# Shaping a nanobody against enamine/imine deaminase

The target is enamine/imine deaminase.

Target sequence: MGKETIHTDDGPPAAGAYSQATTDGDLVFTAGQIALTPDGDPLSGEPIAVQTERALDNLAAVLEAAGTDFGNVLKTTVYLADIDDFEAMNEVYASYFESEPPARSAVQAGALPLGMAVEIEAVATRP

Starting nanobody, numbered sequentially along the chain: DVQLQASGGGSVQAGGSLRLSCVASQNDSPLRNMGWYRQVPGSQRERVALIARRLIDYAGSVEGRFTISRDNAKNSIYLQMNNLKPEDSAVYYCRAFDGKIYWGQGTQVTVSS

Backbone model:
């Protein structure tokens, strides 16, 4: 049993030396998701709520391709360009994790790719 | 799995109103995260309105004109669209999120000037 890489056209393509997610068969580790559309268009000029929604929808597409879903997420890490965006980000985030939410870290980063306001990664079980 | 049936689209003159409905079938409990999205050909679907247990959010372009609501007894959401404009013309999709994303079939809204 070894490493398996995950790919979907329903999320932004991996542009570089990384996979959208990887799994050992039991756990799924996603790349950090930012507000890129599946066609690769950046939403970096949009409000934090729009960017958070796009990042979480990208995460959903990657998790689905991995054979899992948000109900199986054990941990998220939220990177914010500005921690003062936390409450606005969290209003959107909470709508994706209303019951039995995963463990979460939220932290300010010095900068995010493409000038994004938010990046989200997840670890999930695979049923 | 969740099945979503949207209805209520149609043709209307600018300034008019329409009410969209979406009913979710074959689910054991009320869906908590639902919304309306719209799409014109050649574009990505864009969020119009979102309703969840503790959140209602609207796209800026429709705020003040559109109202999303939910009837948990009927497992349904609605979109009241007032003061419609030609730029509101699109296919409107109901979406539900319950661990993953589910889409309805879409209903056409056409607003003539």

All structures and binding changes here come from computational prediction, not from laboratory measurement.

## The binding loops and the target's helices

The first variant makes three replacements in the binder: R to N at position 53 in CDR2, and F to W at position 97 and G to R at position 99 in CDR3. Beforehand, R53 and G99 form backbone hydrogen bonds with target E98 and F70, respectively, while F97 rests against target F70 and Y96.

The combination ranks far better than the start and becomes the template, the design on which further replacements are made. In a shifted pose, N53 hydrogen-bonds to the backbone of target E91 and touches S95. W97 adds contact with target A60 and a hydrogen bond to the Y96 backbone, and R99 forms a salt bridge with target D69. That charge pairing plausibly helps, but no single replacement can be given the credit.

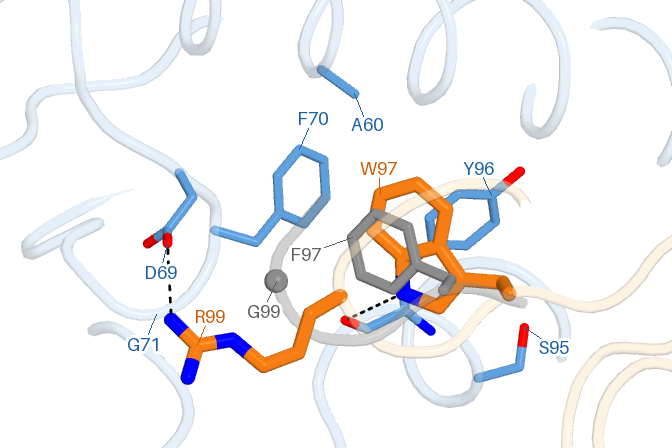
F to W at position 97 and G to R at position 99, with old side chains in gray, new ones in orange, and target residues including D69, F70 and Y96 in blue. Throughout, dashed lines are the polar contacts of just the one model drawn; some don't hold up in repeat predictions, and the text doesn't count them.

Further along CDR3, I to T at position 101 puts a smaller, polar residue where isoleucine leans on target D57. This ranks far worse than the template, and the binder can no longer be placed with confidence. The larger nonpolar side chain may support the loop as well as touch the target.

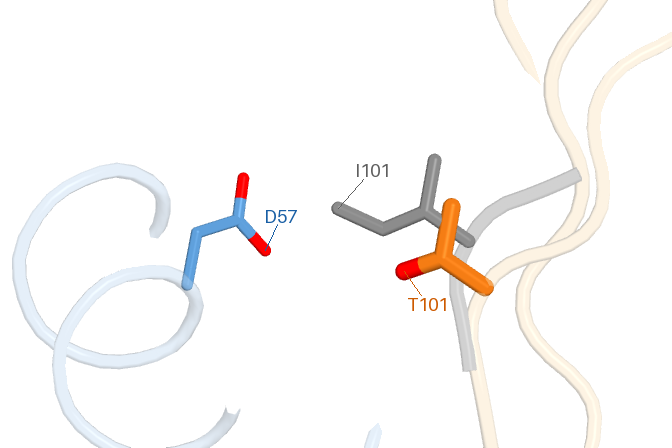
I to T at position 101, beside target D57.

In CDR1, N to A at position 33 removes an amide that touches target S95 and hydrogen-bonds to it. The replacement is predicted to be strongly deleterious. No reliable pose emerges, but alanine's side chain cannot make that bond, which is a likely cost.

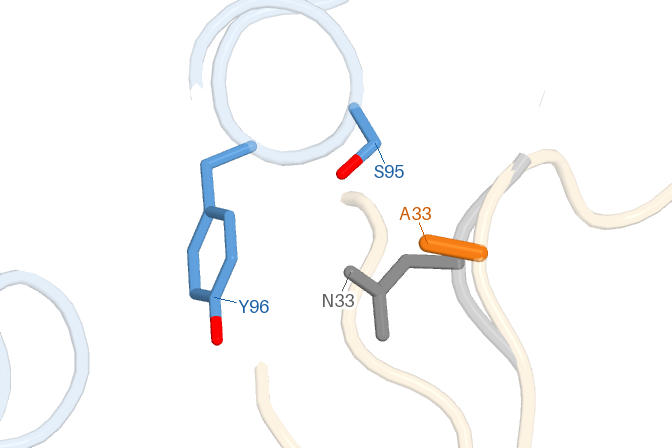
N to A at position 33, overlaid on the template's pose near target S95 and Y96.

## CDR2, facing target E91 and A49

The binder's R54 lies against target E91, holding it through both a salt bridge and a backbone hydrogen bond. With R to I at position 54, the design ranks worse. The binder adopts a different pose, in which I54 touches target E91 and V92. This packing apparently does not make up for the lost polar interactions.

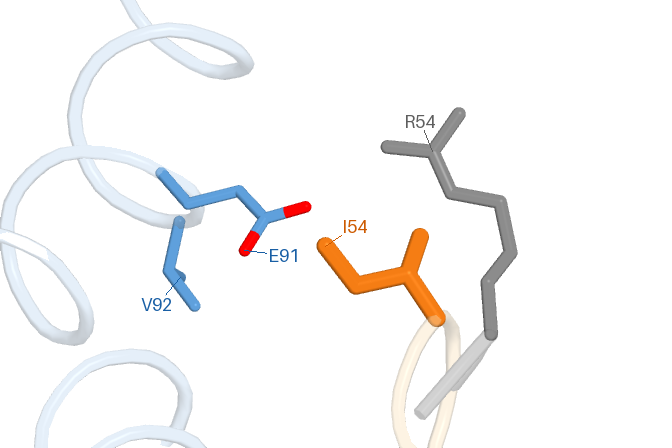
R to I at position 54 near target E91 and V92, with the template overlaid on the variant's pose.

D to I at position 57 exchanges an acidic binder residue, in contact with target A49, for a hydrophobic one. It is predicted to be beneficial and joins the template.

I57 still touches target A49, while other contacts rearrange. The binder's R47 and L50 now meet target E53, and R99 gains a backbone hydrogen bond with target F70, although binder Q44 and L55 give up some contacts. Isoleucine probably suits alanine's methyl group better, and removing a negative charge near target E53 may ease repulsion.

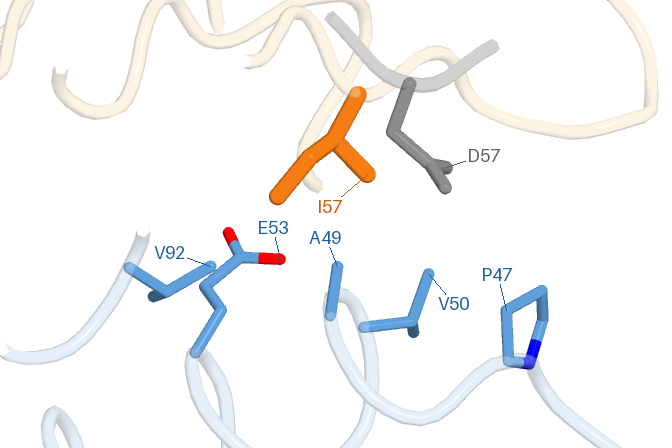
D to I at position 57, with target A49, V50 and E53 among the surrounding residues.

## CDR3 and CDR1, around target Y96

W to F at position 97 restores the binder's original residue. The tryptophan it replaces sits against target A60, F70 and Y96 and hydrogen-bonds to the Y96 backbone. The variant ranks better and becomes the template, keeping N53, I57 and R99.

Phenylalanine touches the same target residues without the hydrogen bond, and binder R32 gains a backbone hydrogen bond to target E98. The smaller ring may simply fit better. This also shows why it pays to test the members of a successful combination separately.

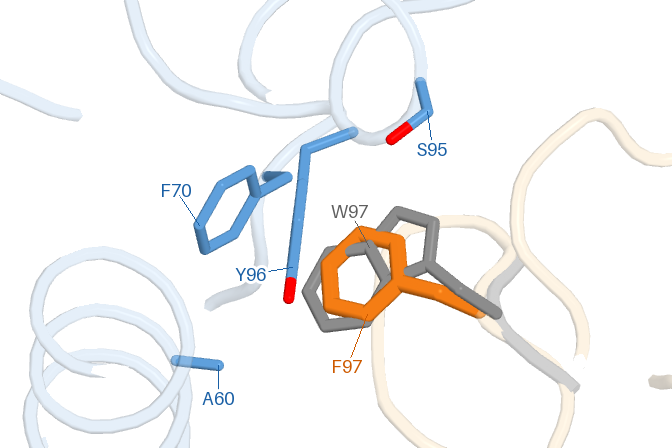
W to F at position 97, among target A60, F70, S95 and Y96.

Nearby, the binder's R95 forms a salt bridge with target D57 and a hydrogen bond with target Y96. Changing R to N at position 95 is predicted to be highly deleterious. N95 keeps no consistent contact with the target, probably because it has neither arginine's reach nor its charge.

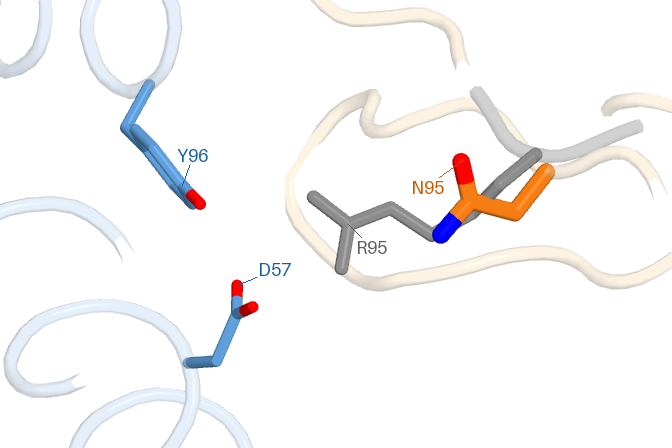
R to N at position 95, facing target D57 and Y96.

R to K at position 32 keeps the charge of a CDR1 residue that touches target S95 and E98 and makes a backbone hydrogen bond to the latter. The replacement is predicted to be neutral, so the template retains arginine. Lysine reproduces these contacts, suggesting that arginine's particular tip is unnecessary here.

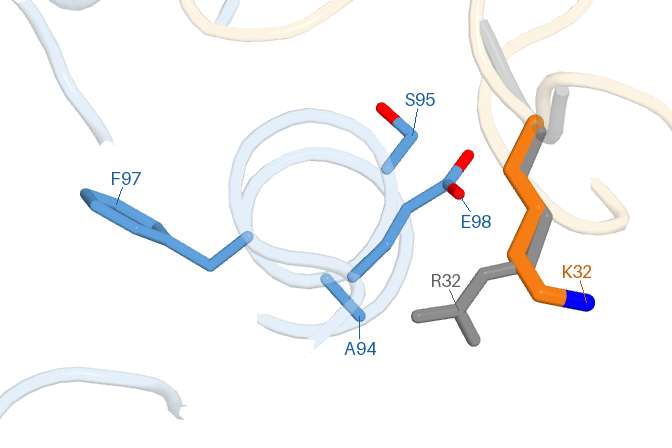
R to K at position 32, alongside target A94, S95 and E98.

The next variant combines R to H at position 32, R to H at position 95 and F to N at position 97. In the template, R32 meets target S95 and E98, R95 links target D57 and Y96, and F97 covers target A60, F70 and Y96. The trio ranks far worse and yields no trustworthy pose. Disturbing a salt bridge and aromatic packing together could explain this, though their effects cannot be separated here.

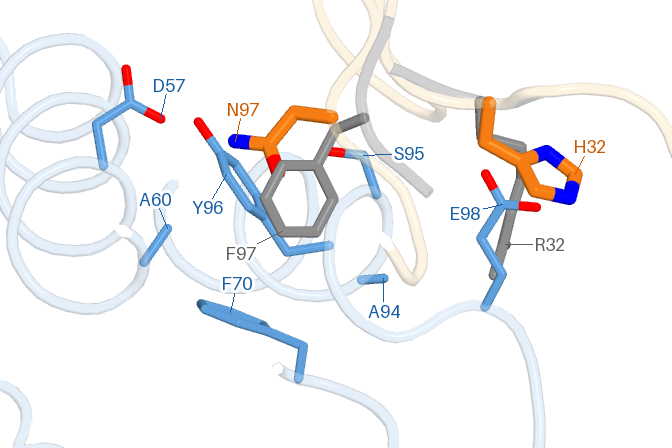
F to N at position 97 and R to H at position 32, overlaid on the template's pose near target F70, S95, Y96 and E98.

R to Q at position 32 removes the positive charge beside target S95 and E98. The variant ranks about level with the template and is not carried forward. Glutamine preserves both the packing and the backbone hydrogen bond. Together with the lysine result, this suggests that charge matters little here, even with a glutamate close by.

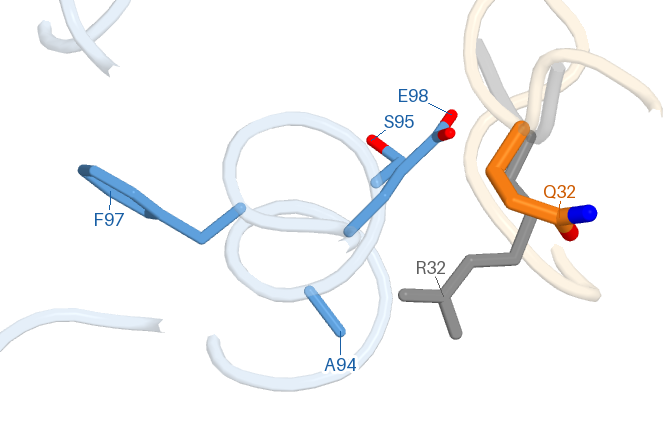
R to Q at position 32, alongside target A94, S95 and E98.

Another combination spans all three loops: N to S at position 33, I to S at position 57 and F to W at position 97. The template's N33 hydrogen-bonds to target S95 and also touches Y96, I57 meets target A49, and F97 occupies the patch around target F70.

This is predicted to be strongly deleterious, and the binder's placement becomes uncertain. Tryptophan has already ranked below phenylalanine, and the short serines may fail to maintain their predecessors' contacts, but each one's share is unknown.

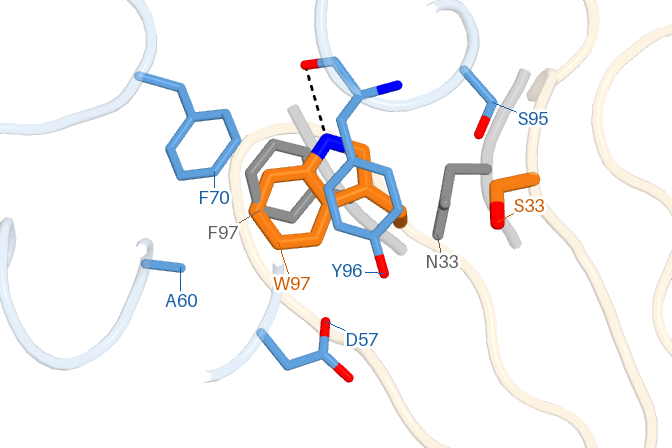
F to W at position 97 and N to S at position 33, near target A60, F70, S95 and Y96.

Made alone, R to H at position 95 substitutes a compact ring for the arginine that reaches target D57 and Y96. It ranks far worse. H95 finds no lasting partner on the target, and binder R47 loses its packing against target E53. Histidine is shorter and mostly uncharged at neutral pH, so it probably shares asparagine's shortcomings.

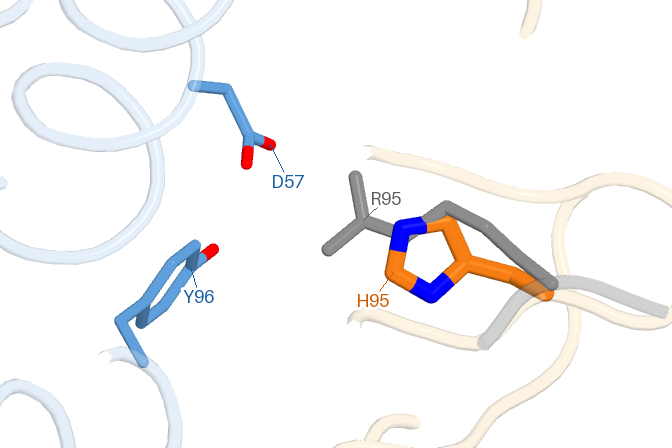
R to H at position 95, facing target D57 and Y96.

F to D at position 97 puts a carboxylate in place of the ring that lies against target A60, F70 and Y96. The predicted effect is severely deleterious. The binder sits differently, with D97 only grazing target L43. A largely nonpolar patch likely offers too little to repay stripping water from a charged group.

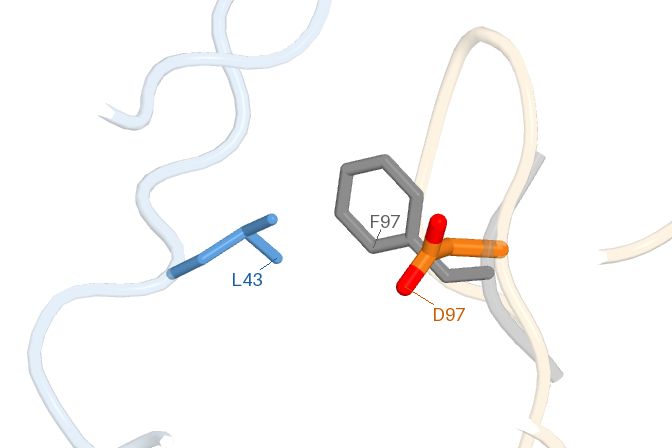
F to D at position 97 near target L43, with the template overlaid on the variant's pose.

R to E at position 95 reverses the charge of the residue that pairs with target D57 and hydrogen-bonds to Y96. The variant ranks far worse, with no dependable pose to inspect. In the template's arrangement, glutamate would face an aspartate, presumably turning attraction into repulsion.

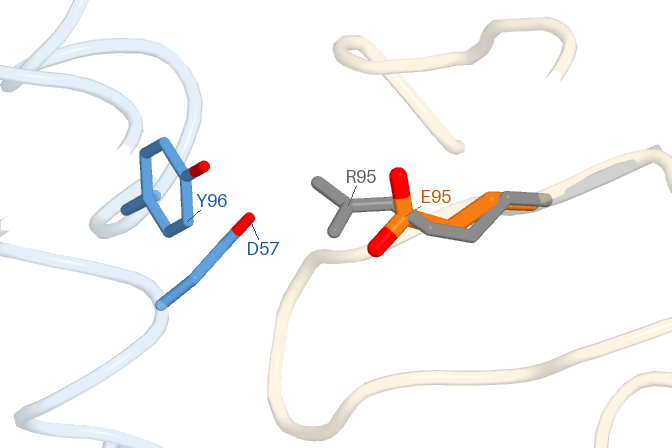
R to E at position 95, overlaid on the template's pose beside target D57 and Y96.

F to Y at position 97 adds a hydroxyl to the ring touching target A60, F70 and Y96. This is predicted to be strongly deleterious. The binder takes another pose, with Y97 against target L43 and V50 instead. The original site may lack room or a hydrogen-bonding partner for the hydroxyl, so an aromatic ring alone does not seem sufficient.

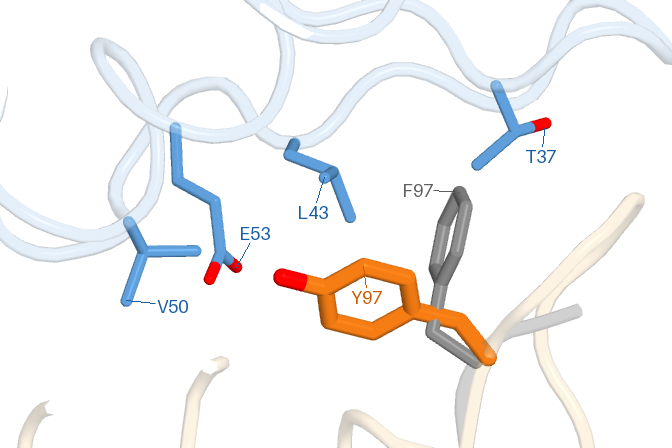
F to Y at position 97 near target L43, V50 and E53, with the template overlaid on the variant's pose.

## Contacts around target D69, E91 and S95

N to H at position 53, R to I at position 95 and R to F at position 99 come together in one variant. Before the change, N53 touches target E91 and S95, and R95 engages target D57 and Y96. R99 forms a salt bridge with target D69, touches G71 and pairs its backbone with that of F70.

The variant ranks far worse, and its binding geometry is unresolved. Neither hydrophobic replacement can form a salt bridge. Given the other results at position 95, that change might be enough, so little can be concluded about the other two.

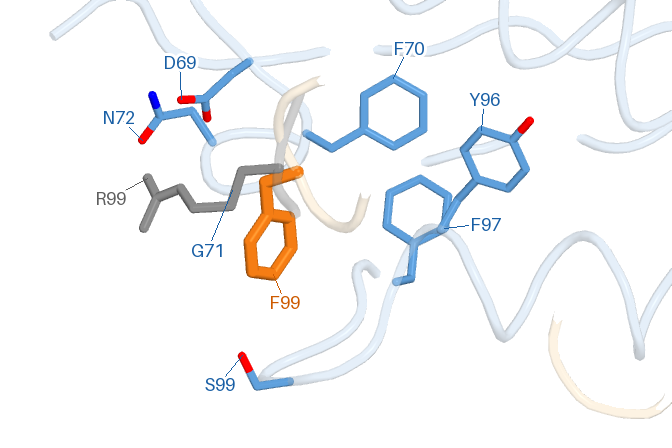
R to F at position 99, overlaid on the template's pose near target D69, F70 and G71.

R to K at position 54 alters a binder residue whose contact in the current template is a backbone hydrogen bond to target E91. It is predicted to be neutral, and arginine stays. Lysine keeps the bond and also rests against E91. Since isoleucine ranks worse on an earlier template, a flexible, positive side chain may be what suits this spot.

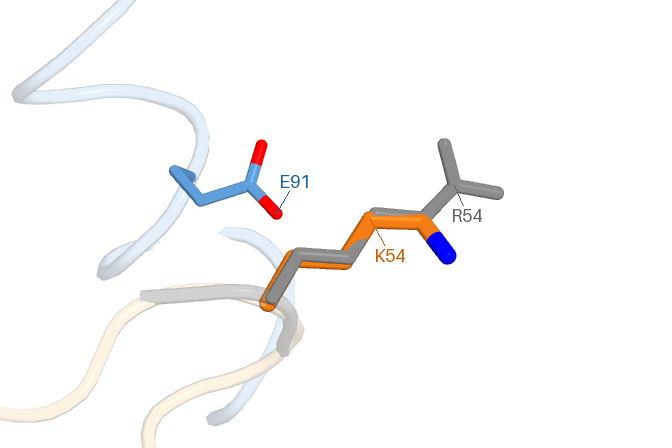
R to K at position 54, next to target E91.

A further variant joins N to D at position 33, A to L at position 52 and R to Y at position 99. In the template, N33 contacts target S95 and Y96, A52 touches target V92, and R99 lies along target D69 to G71. Together, the replacements rank far worse.

D33 still touches target S95 but loses the hydrogen bond. L52 extends to target E53, and Y99 trades the salt bridge with target D69 for a hydrogen bond to target S99. Elsewhere, binder R95 and I101 gain contacts while R32 and R47 lose some. The lost polar interactions may outweigh the gains, and a new negative charge could be unwelcome on this acidic surface, but no one replacement can be blamed.

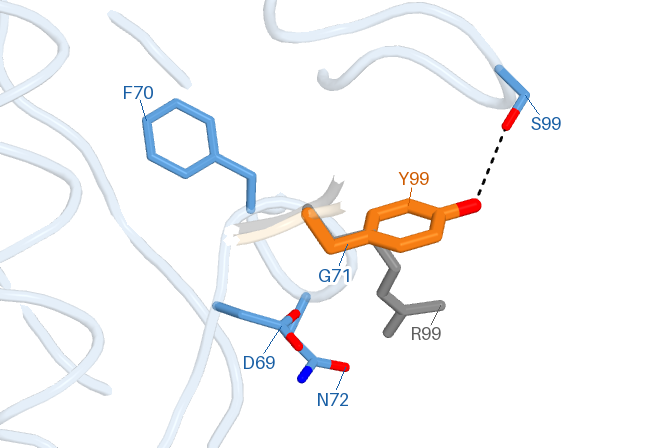
R to Y at position 99, near target D69, F70, G71 and S99.

N to T at position 53 places a shorter, branched side chain where asparagine touches target E91 and S95. It is predicted to be highly deleterious. T53 makes no persistent contact, and the binder's R32, N33 and A52 each lose some packing, although L55 and I101 gain some. Asparagine's shape may help seat both CDR1 and CDR2 against this helix.

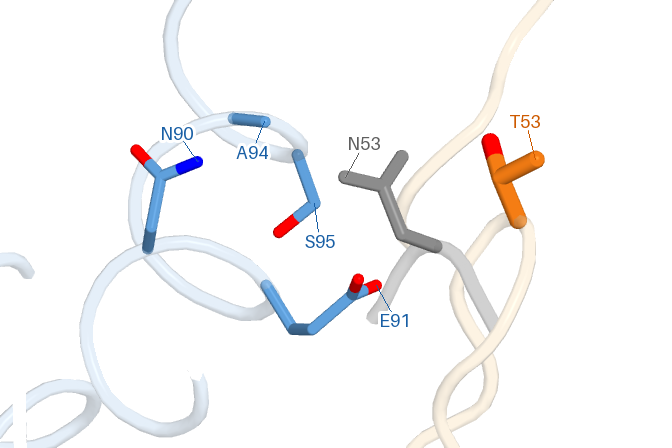
N to T at position 53, beside target N90, E91, A94 and S95.

## The whole interface

The best design overall carries R to N at position 53, D to I at position 57 and G to R at position 99. It ranks far better than the starting nanobody, and its interface is predicted with confidence.

Final sequence: DVQLQASGGGSVQAGGSLRLSCVASQNDSPLRNMGWYRQVPGSQRERVALIANRLIIYAGSVEGRFTISRDNAKNSIYLQMNNLKPEDSAVYYCRAFDRKIYWGQGTQVTVSS

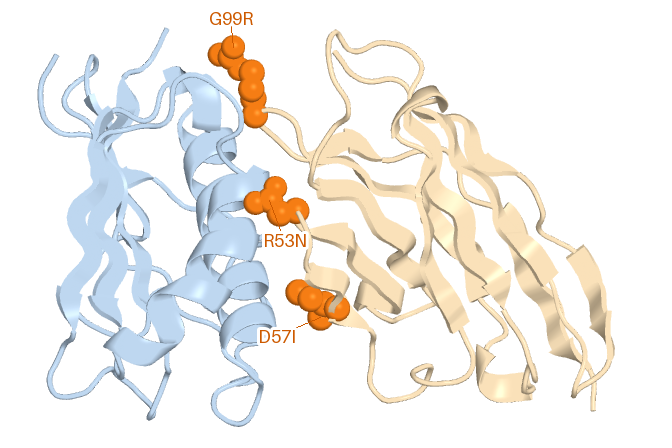
The final complex, with the target in pale blue, the binder in pale orange and side chains that differ from the start as orange spheres.

Against this target, the predictions most clearly favor two binder residues in CDR3: arginine at 95, to reach target D57 and Y96, and phenylalanine at 97, to cover target A60, F70 and Y96. They also favor asparagines at binder positions 33 and 53 around target S95, isoleucine at 57 against target A49, and isoleucine over threonine at 101. Arginine at 99 complements target D69, though it is never tested alone. There is more freedom at binder position 32, which accepts lysine or glutamine, and at 54, which accepts lysine.

The predictions argue against shorter, neutral or acidic side chains at binder position 95, and against extra bulk or polarity at 97, even a single hydroxyl. They also discourage trimming the asparagines at 33 and 53, putting isoleucine at 54, or leaving aspartate at 57 to face an already acidic surface.